# Mutating a nanobody against muconolactone delta-isomerase

A glutamate projects from a helix of muconolactone delta-isomerase from Actinomycetes, and the starting nanobody gathers around it, offering hydrogen bonds from CDR2 and aromatic rings from CDR1 and CDR2. All structures and binding effects described here come from computational prediction rather than measurement.

Target sequence: MREFLVEITTSVPEGTSQDEIEERRAAEAVRARELAAAGHLARLWRPVGEKRSIGVWRAADERELHEKVLDTLPLRPWMTARVTALEPHPNDPGPA

Starting nanobody: EVQLVESGGGLVQAGGSLRLSCVASGITVGTSFLAWYRQPPGNERDWVATIGRSFTDYADSVKGRFTVSRDNAKNTLYLQMNSLEPEDTATYYCWDLMRRIWGQGTLVTVSS

Structure prediction before any mutation:
Amino acid sequence: MREFLVEITTSVPEGTSQDEIEERRAAEAVRARELAAAGHLARLWRPVGEKRSIGVWRAADERELHEKVLDTLPLRPWMTARVTALEPHPNDPGPA
Amino acid sequence: EVQLVESGGGLVQAGGSLRLSCVASGITVGTSFLAWYRQPPGNERDWVATIGRSFTDYADSVKGRFTVSRDNAKNTLYLQMNSLEPEDTATYYCWDLMRRIWGQGTLVTVSS
């Protein structure tokens, strides 16, 4: 699988009920764990002081990343995602 | 014990309609996070739709053609499939998101 840097900003639409927000967030946490167990979600961070995420995701290609991974996230309708395909850097120290 | 049992699959011609059922036991359909997935022959399982208490989401490939609903009195989840195409041919699975439980699947074959 290839690796992608994915930057996600989530914007909850005005007027969305608290019940829907809570339901989607709970489902998101479960779906993210499923994707991590399947090898699609490698790392996920939040920039300090910001309400967005940055992560390393894995898929066969960018089409699969969108169609079979990101689009299955319960929060997807509220997400804006920026995807950057990654390759190893010559100076990458590799796994610890 | 939680069980999900799908039914309603079969052979249908392109342009036709079919309604799938997922009968649940050990959980309450009306308060659960449930999904439909499908597995085309020789391919991975693809997400089709998700339903919670307060939302329903659809994959782009089925929007406008497929509708998820439930009957709380019968503890049953439905997938209404209209305007079926040959690429909709797959085994369809009901999935309990929170408990990570799959049904056994029901085969839908769409002929041209």

Numbering runs sequentially along each chain and follows no antibody scheme. Each round makes one mutation in the incumbent, the best design so far.

## Round 1: G52H

Binder G52, in CDR2, only grazes that glutamate, target E23. Taken alone, the G52H variant is predicted to bind far less tightly than the incumbent. It yields no reliable pose, so the cause is uncertain, but a histidine ring may not fit where glycine sits.

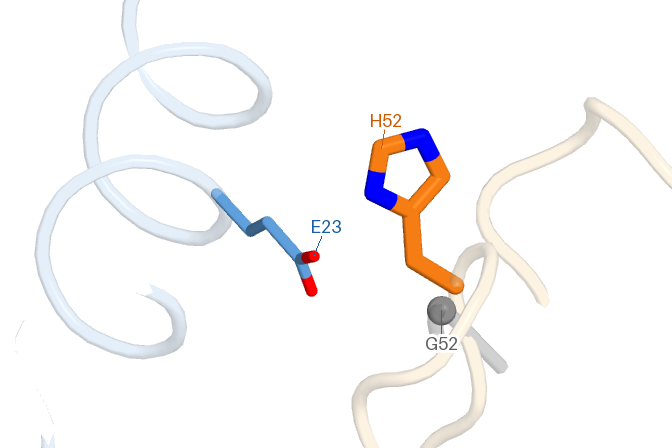
G52H beside target E23, with the old residue in gray, the new in orange and the target's residues in blue. Throughout, dashed lines are the polar contacts of just the one model drawn; the description keeps to bonds found in a majority of the models.

## Round 2: F55Y

Binder F55, in CDR2, rests against target E20, E23 and R24, and tyrosine adds a hydroxyl to its ring. Against the incumbent, the computed result is worse. The variant cannot be placed with confidence; perhaps the site accommodates a polar ring tip poorly.

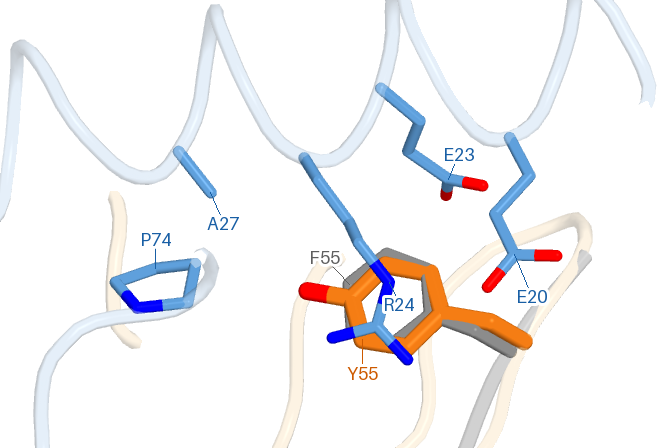
F55Y among target E20, E23, R24, A27 and P74.

## Round 3: R53F

Binder R53, also in CDR2, lies against target E23 and hydrogen-bonds to it through the backbone. With phenylalanine here, predicted engagement fades sharply. No dependable structure emerges, though losing a positive charge beside an acidic stretch of helix is a plausible cost.

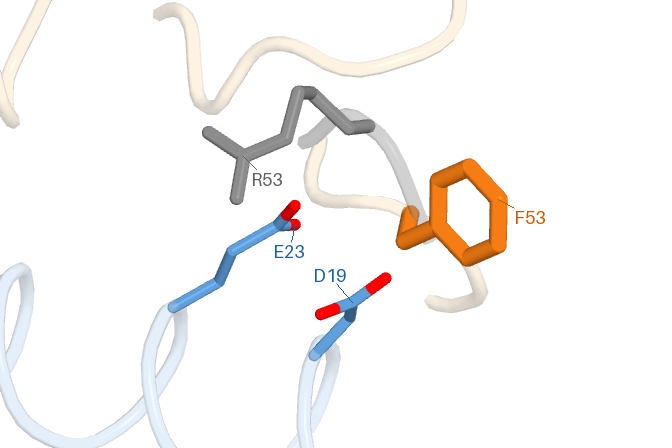
R53F near target D19 and E23.

## Round 4: D57S

Binder D57, in CDR2, forms a salt bridge with target R24. The serine variant is expected to bind much more weakly than the incumbent. Its placement is unresolved, but serine may be too short to replace the link to that arginine.

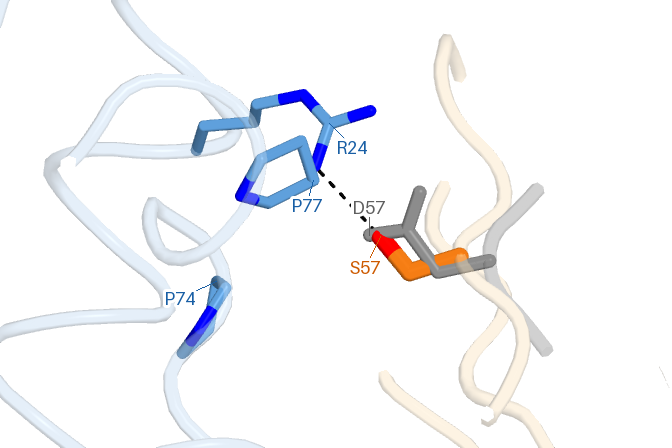
D57S with target R24, P74 and P77.

## Round 5: S54R

Binder S54, in CDR2, touches target E20 and hydrogen-bonds to target E23 through both backbone and hydroxyl. Set beside the incumbent, S54R is modelled as far worse. There is no trustworthy pose to inspect, but the result suggests that a complementary charge cannot stand in for a small hydroxyl-bearing side chain.

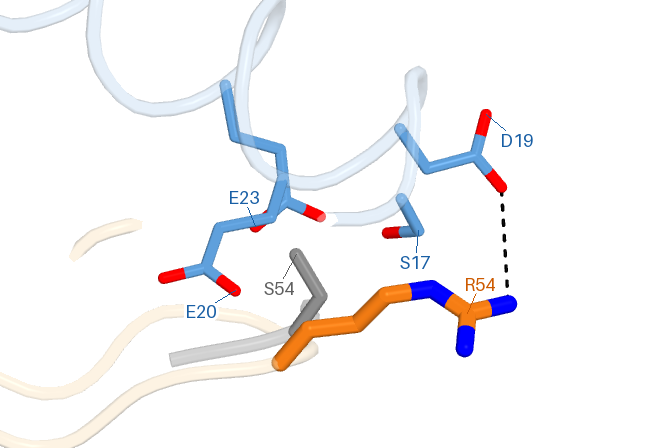
S54R beside target S17, D19, E20 and E23.

## Round 6: S54I

The same serine, hydrogen-bonded to target E23, now becomes isoleucine. The variant's predicted hold on the target weakens. Binder I54 contacts target D19, E20 and E23 and keeps the backbone hydrogen bond, but the side-chain bond is gone. The added packing apparently does not repay that loss.

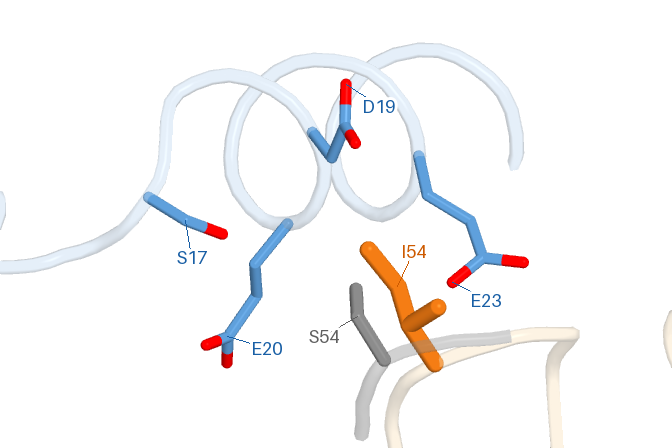
S54I beside target S17, D19, E20 and E23.

## Round 7: W95R

Binder W95, in CDR3, leans on target E34. On its own, W95R is predicted to loosen binding greatly, and the starting design remains the incumbent. No convincing pose is found. Arginine could in principle pair with the glutamate, but the broad indole ring may matter more, possibly as support for the loop.

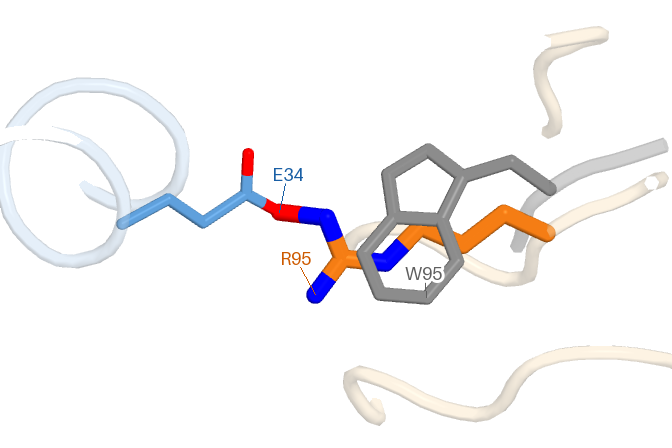
W95R next to target E34.

## Round 8: F33V

Binder F33, in CDR1, sets its ring against target E23, and valine is a considerably smaller hydrophobic residue. Compared with the incumbent, the prediction is far better, and F33V is carried forward.

Binder V33 contacts target A27 instead, while binder L97 gains contact with target R31. A reasonable inference is that removing the ring lets the helix settle more comfortably against CDR1 and CDR3. The small, nonpolar alanine is also a natural partner for valine.

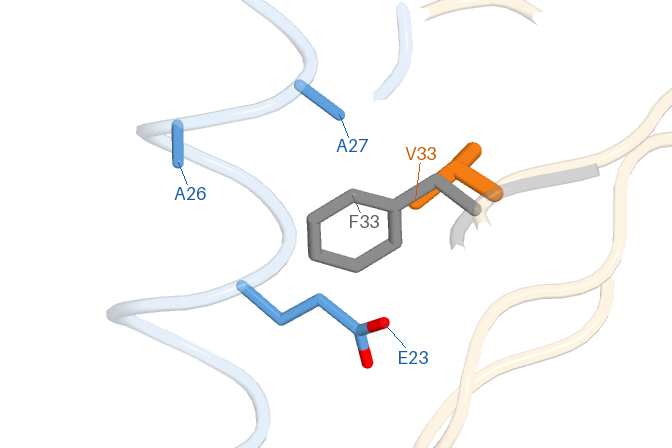
F33V facing target E23, A26 and A27.

## Round 9: L97W

Binder L97, in CDR3, now nestles against target A27, V30 and R31. With tryptophan in its place, modelled engagement drops steeply. Binder W97 keeps target R31 and reaches P74 but leaves A27 and V30, and binder R53 loses a salt bridge that it makes to target E23 in the incumbent. The large ring probably cannot occupy leucine's place on the helix.

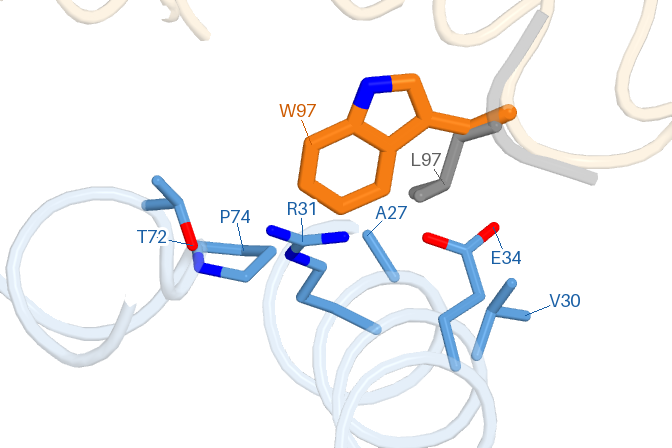
L97W among target A27, V30, R31, E34, T72 and P74.

## Round 10: R53Y

In the incumbent, binder R53 forms salt bridges with target D19 and E23, alongside its packing and backbone hydrogen bond to E23. The tyrosine variant is expected to bind less tightly.

The nanobody adopts a different pose, in which its Y53 hydrogen-bonds with target R24, D71 and the backbone of P74, and lies against D71, R76 and P77. These contacts belong to another arrangement altogether, and they seem not to compensate for the one abandoned.

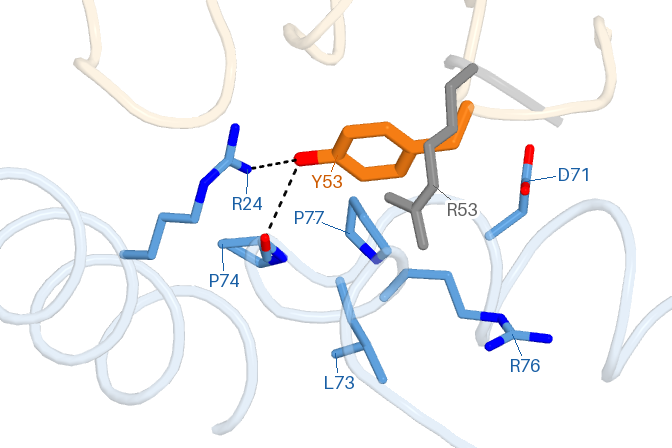
R53Y with target R24, D71, L73, P74, R76 and P77, the old binder laid onto the new pose.

## Round 11: R53I

Binder R53, paired with target D19 and E23, next becomes isoleucine. Relative to the incumbent, the computed outcome is far worse. Binder I53 retains the packing and backbone hydrogen bond to target E23 but can form no salt bridge. Since phenylalanine and tyrosine also fall short, positive charge is probably what this acidic patch rewards.

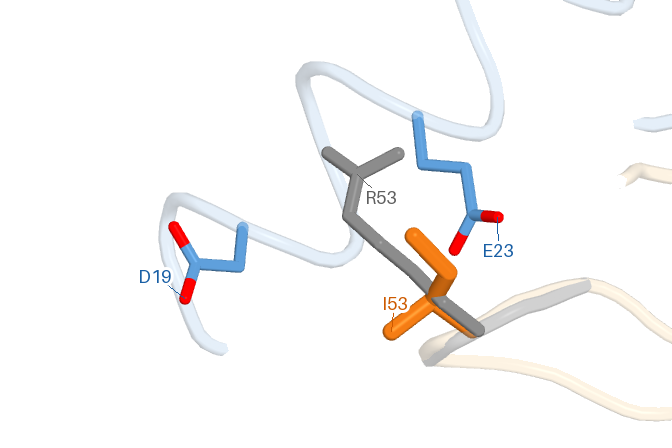
R53I near target D19 and E23.

## Round 12: S54T

Binder S54 now touches target D19 and E20 while hydrogen-bonding to E23, and threonine adds a methyl group. Predicted engagement intensifies, and S54T joins F33V in the incumbent.

Binder T54 keeps the hydrogen bonds and extends its packing to target E23, although binder R53 gives up its packing and salt bridge with that residue. Read alongside the isoleucine and arginine variants at position 54, this suggests that a little extra bulk helps provided the hydroxyl stays.

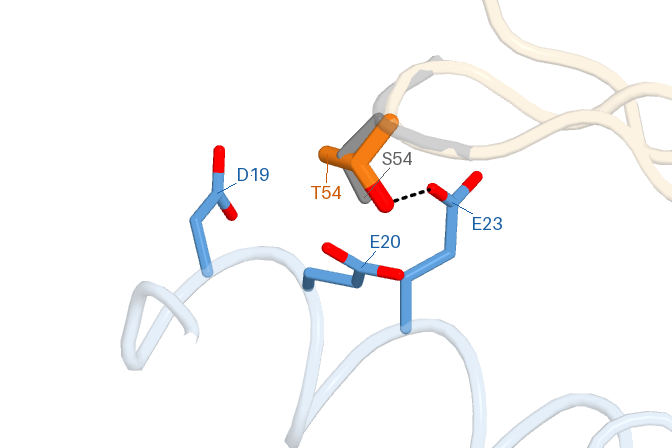
S54T beside target D19, E20 and E23.

## Round 13: F55M

Binder F55 spans target E20, E23 and R24, and methionine replaces its ring with a flexible chain. Taken alone, the variant is predicted to bind less tightly than the incumbent.

Binder M55 holds target E23 and R24 but loses E20. Elsewhere, binder V33 shifts from target A27 to E23, binder T54 stops packing against that glutamate, and binder M98 gains target A26 and A27. Together with the tyrosine result, this points to a site shaped for a plain phenyl ring.

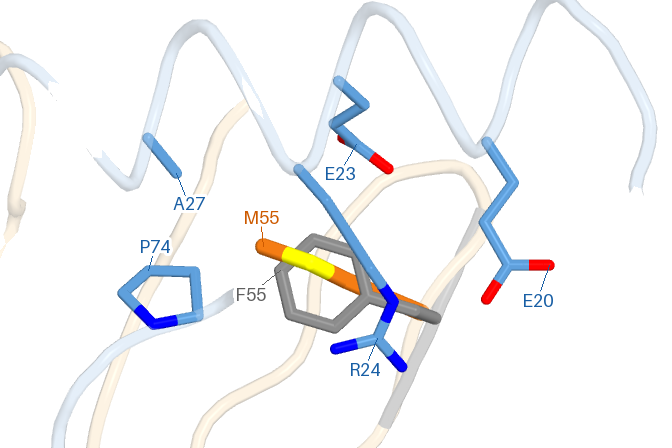
F55M among target E20, E23, R24, A27 and P74.

## Round 14: R100I

Binder R100, in CDR3, makes only glancing contact with target R33 and E34. Against the incumbent, R100I is computed to be about equivalent, and it is not kept. Binder I100 just brushes target E34, while binder V33 gains target E23 and binder L97 loses target R31. The position seems too peripheral to matter much.

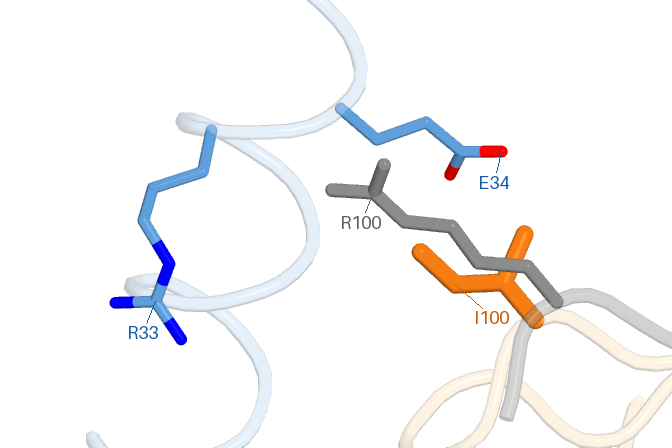
R100I near target R33 and E34.

## Round 15: D57N

Binder D57 still pairs with target R24, and asparagine preserves its size while removing its charge. The variant's modelled engagement strengthens, and D57N passes into the incumbent.

Binder N57 hydrogen-bonds to target R24 and to the backbone of P74, and rests on P77. Binder F55 also reaches target P74. An amide can donate a hydrogen bond to a backbone carbonyl, which a carboxylate cannot, and this link to the target's loop probably outweighs the lost salt bridge.

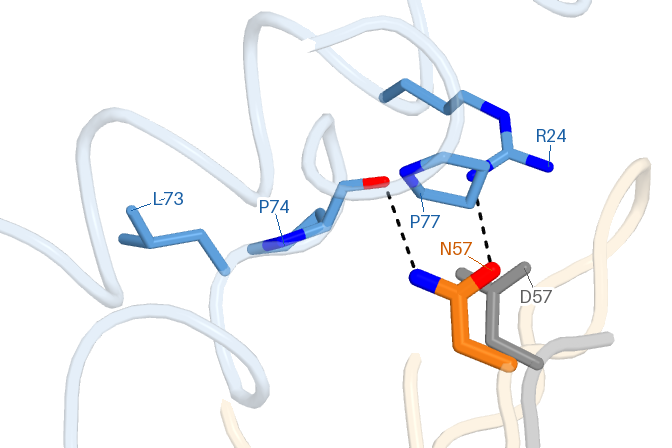
D57N with target R24, L73, P74 and P77.

## Round 16: N57S

Binder N57, which links target R24, P74 and P77, is shortened to serine. This variant is expected to bind far less tightly than the incumbent. Binder S57 scarcely reaches target R24 and loses the prolines, supporting the earlier inference that serine is too short.

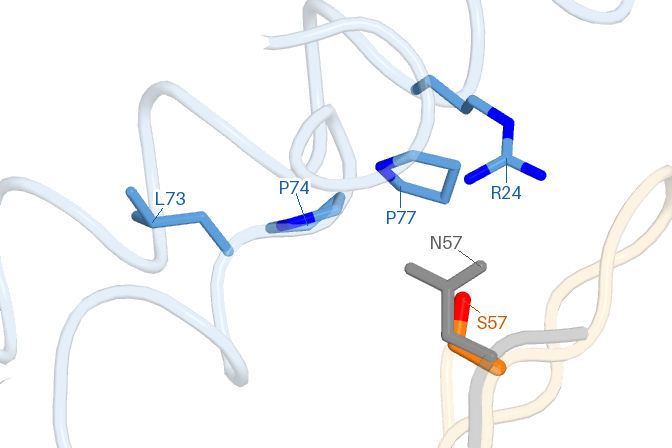
N57S with target R24, L73, P74 and P77.

## Round 17: L97M

Binder L97, lying against target A27, V30 and R31, becomes the similarly sized methionine. The predicted comparison with the incumbent is roughly even, so leucine stays. Binder M97 keeps target V30 and R31 while losing A27. The site appears tolerant of medium hydrophobic side chains, in contrast to tryptophan.

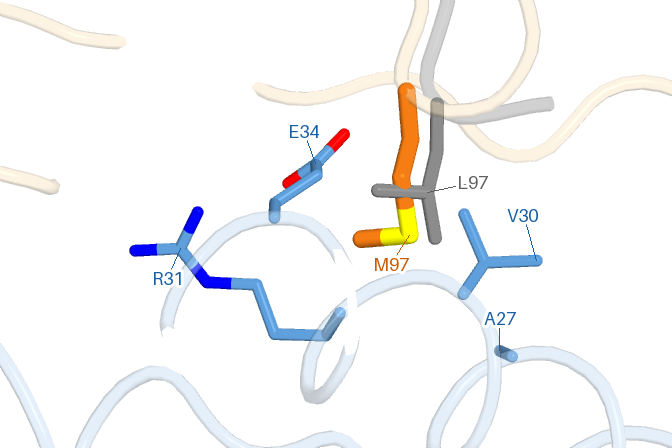
L97M facing target A27, V30, R31 and E34.

## Round 18: N57K

Binder N57, hydrogen-bonded to target R24 and the P74 backbone, becomes lysine. Predicted engagement falls off greatly, and asparagine is retained. Binder K57 bonds to the backbone of target D71 and lies along L73, P74 and P77, but no longer engages R24. Losing that partner, and bringing a positive charge near it, likely costs more than the new contacts return.

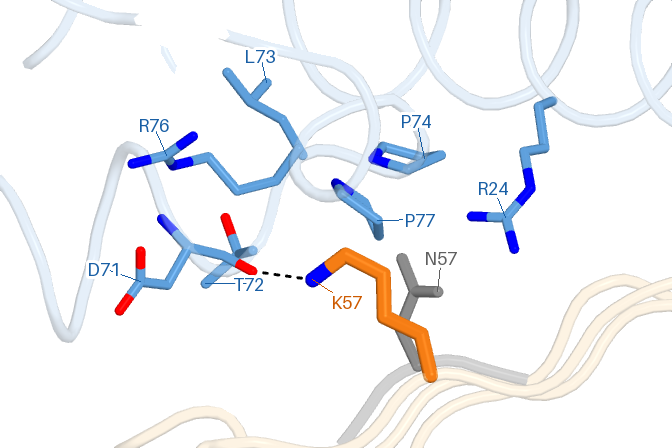
N57K among target R24, D71, L73, P74 and P77.

## The design carrying F33V, S54T and D57N

The best design overall combines F33V, S54T and D57N. It is predicted to be far better than the starting nanobody, and its interface is modelled with confidence.

Final nanobody: EVQLVESGGGLVQAGGSLRLSCVASGITVGTSVLAWYRQPPGNERDWVATIGRTFTNYADSVKGRFTVSRDNAKNTLYLQMNSLEPEDTATYYCWDLMRRIWGQGTLVTVSS

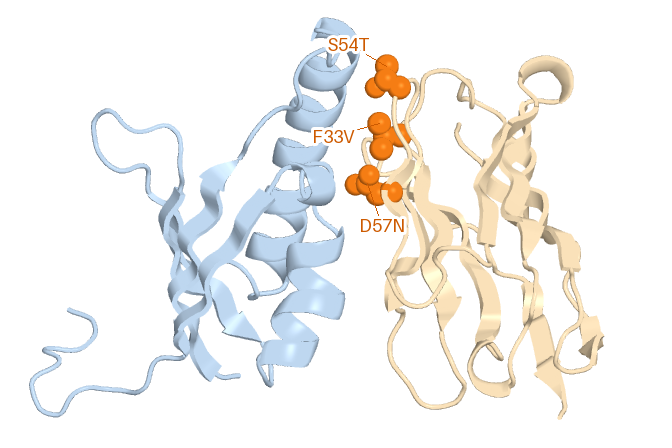
The whole final complex, with the target in pale blue, the binder in pale orange and the side chains changed by F33V, S54T and D57N as orange spheres.

## What the predictions favor

CDR2 carries much of the modelled interface. Along the target's acidic D19, E20 and E23, the predictions favor arginine at binder position 53 and a small hydroxyl-bearing residue, preferably threonine, at 54. Between target R24 and the prolines P74 and P77, they favor asparagine at binder position 57, with phenylalanine nearby at 55. The nonpolar patch at target A27 and V30 suits modest hydrophobic residues on the binder: valine at 33 and leucine or methionine at 97.

Binder M98 shares that patch, while in the framework binder D46 pairs with target K68 and binder W47 rests on target D71 and T72. These positions remain untested, as does binder D60, which sits near the like charge of target D71. Binder position 100 accepts arginine and isoleucine about equally.

The predictions disfavor replacing binder G52 with histidine or W95 with arginine, placing large rings at 33 or 97, removing the charge at 53 or the hydroxyl at 54, and exchanging the phenyl ring at 55 for tyrosine or methionine. At binder position 57, they disfavor side chains that let go of target R24, even when these find new contacts elsewhere.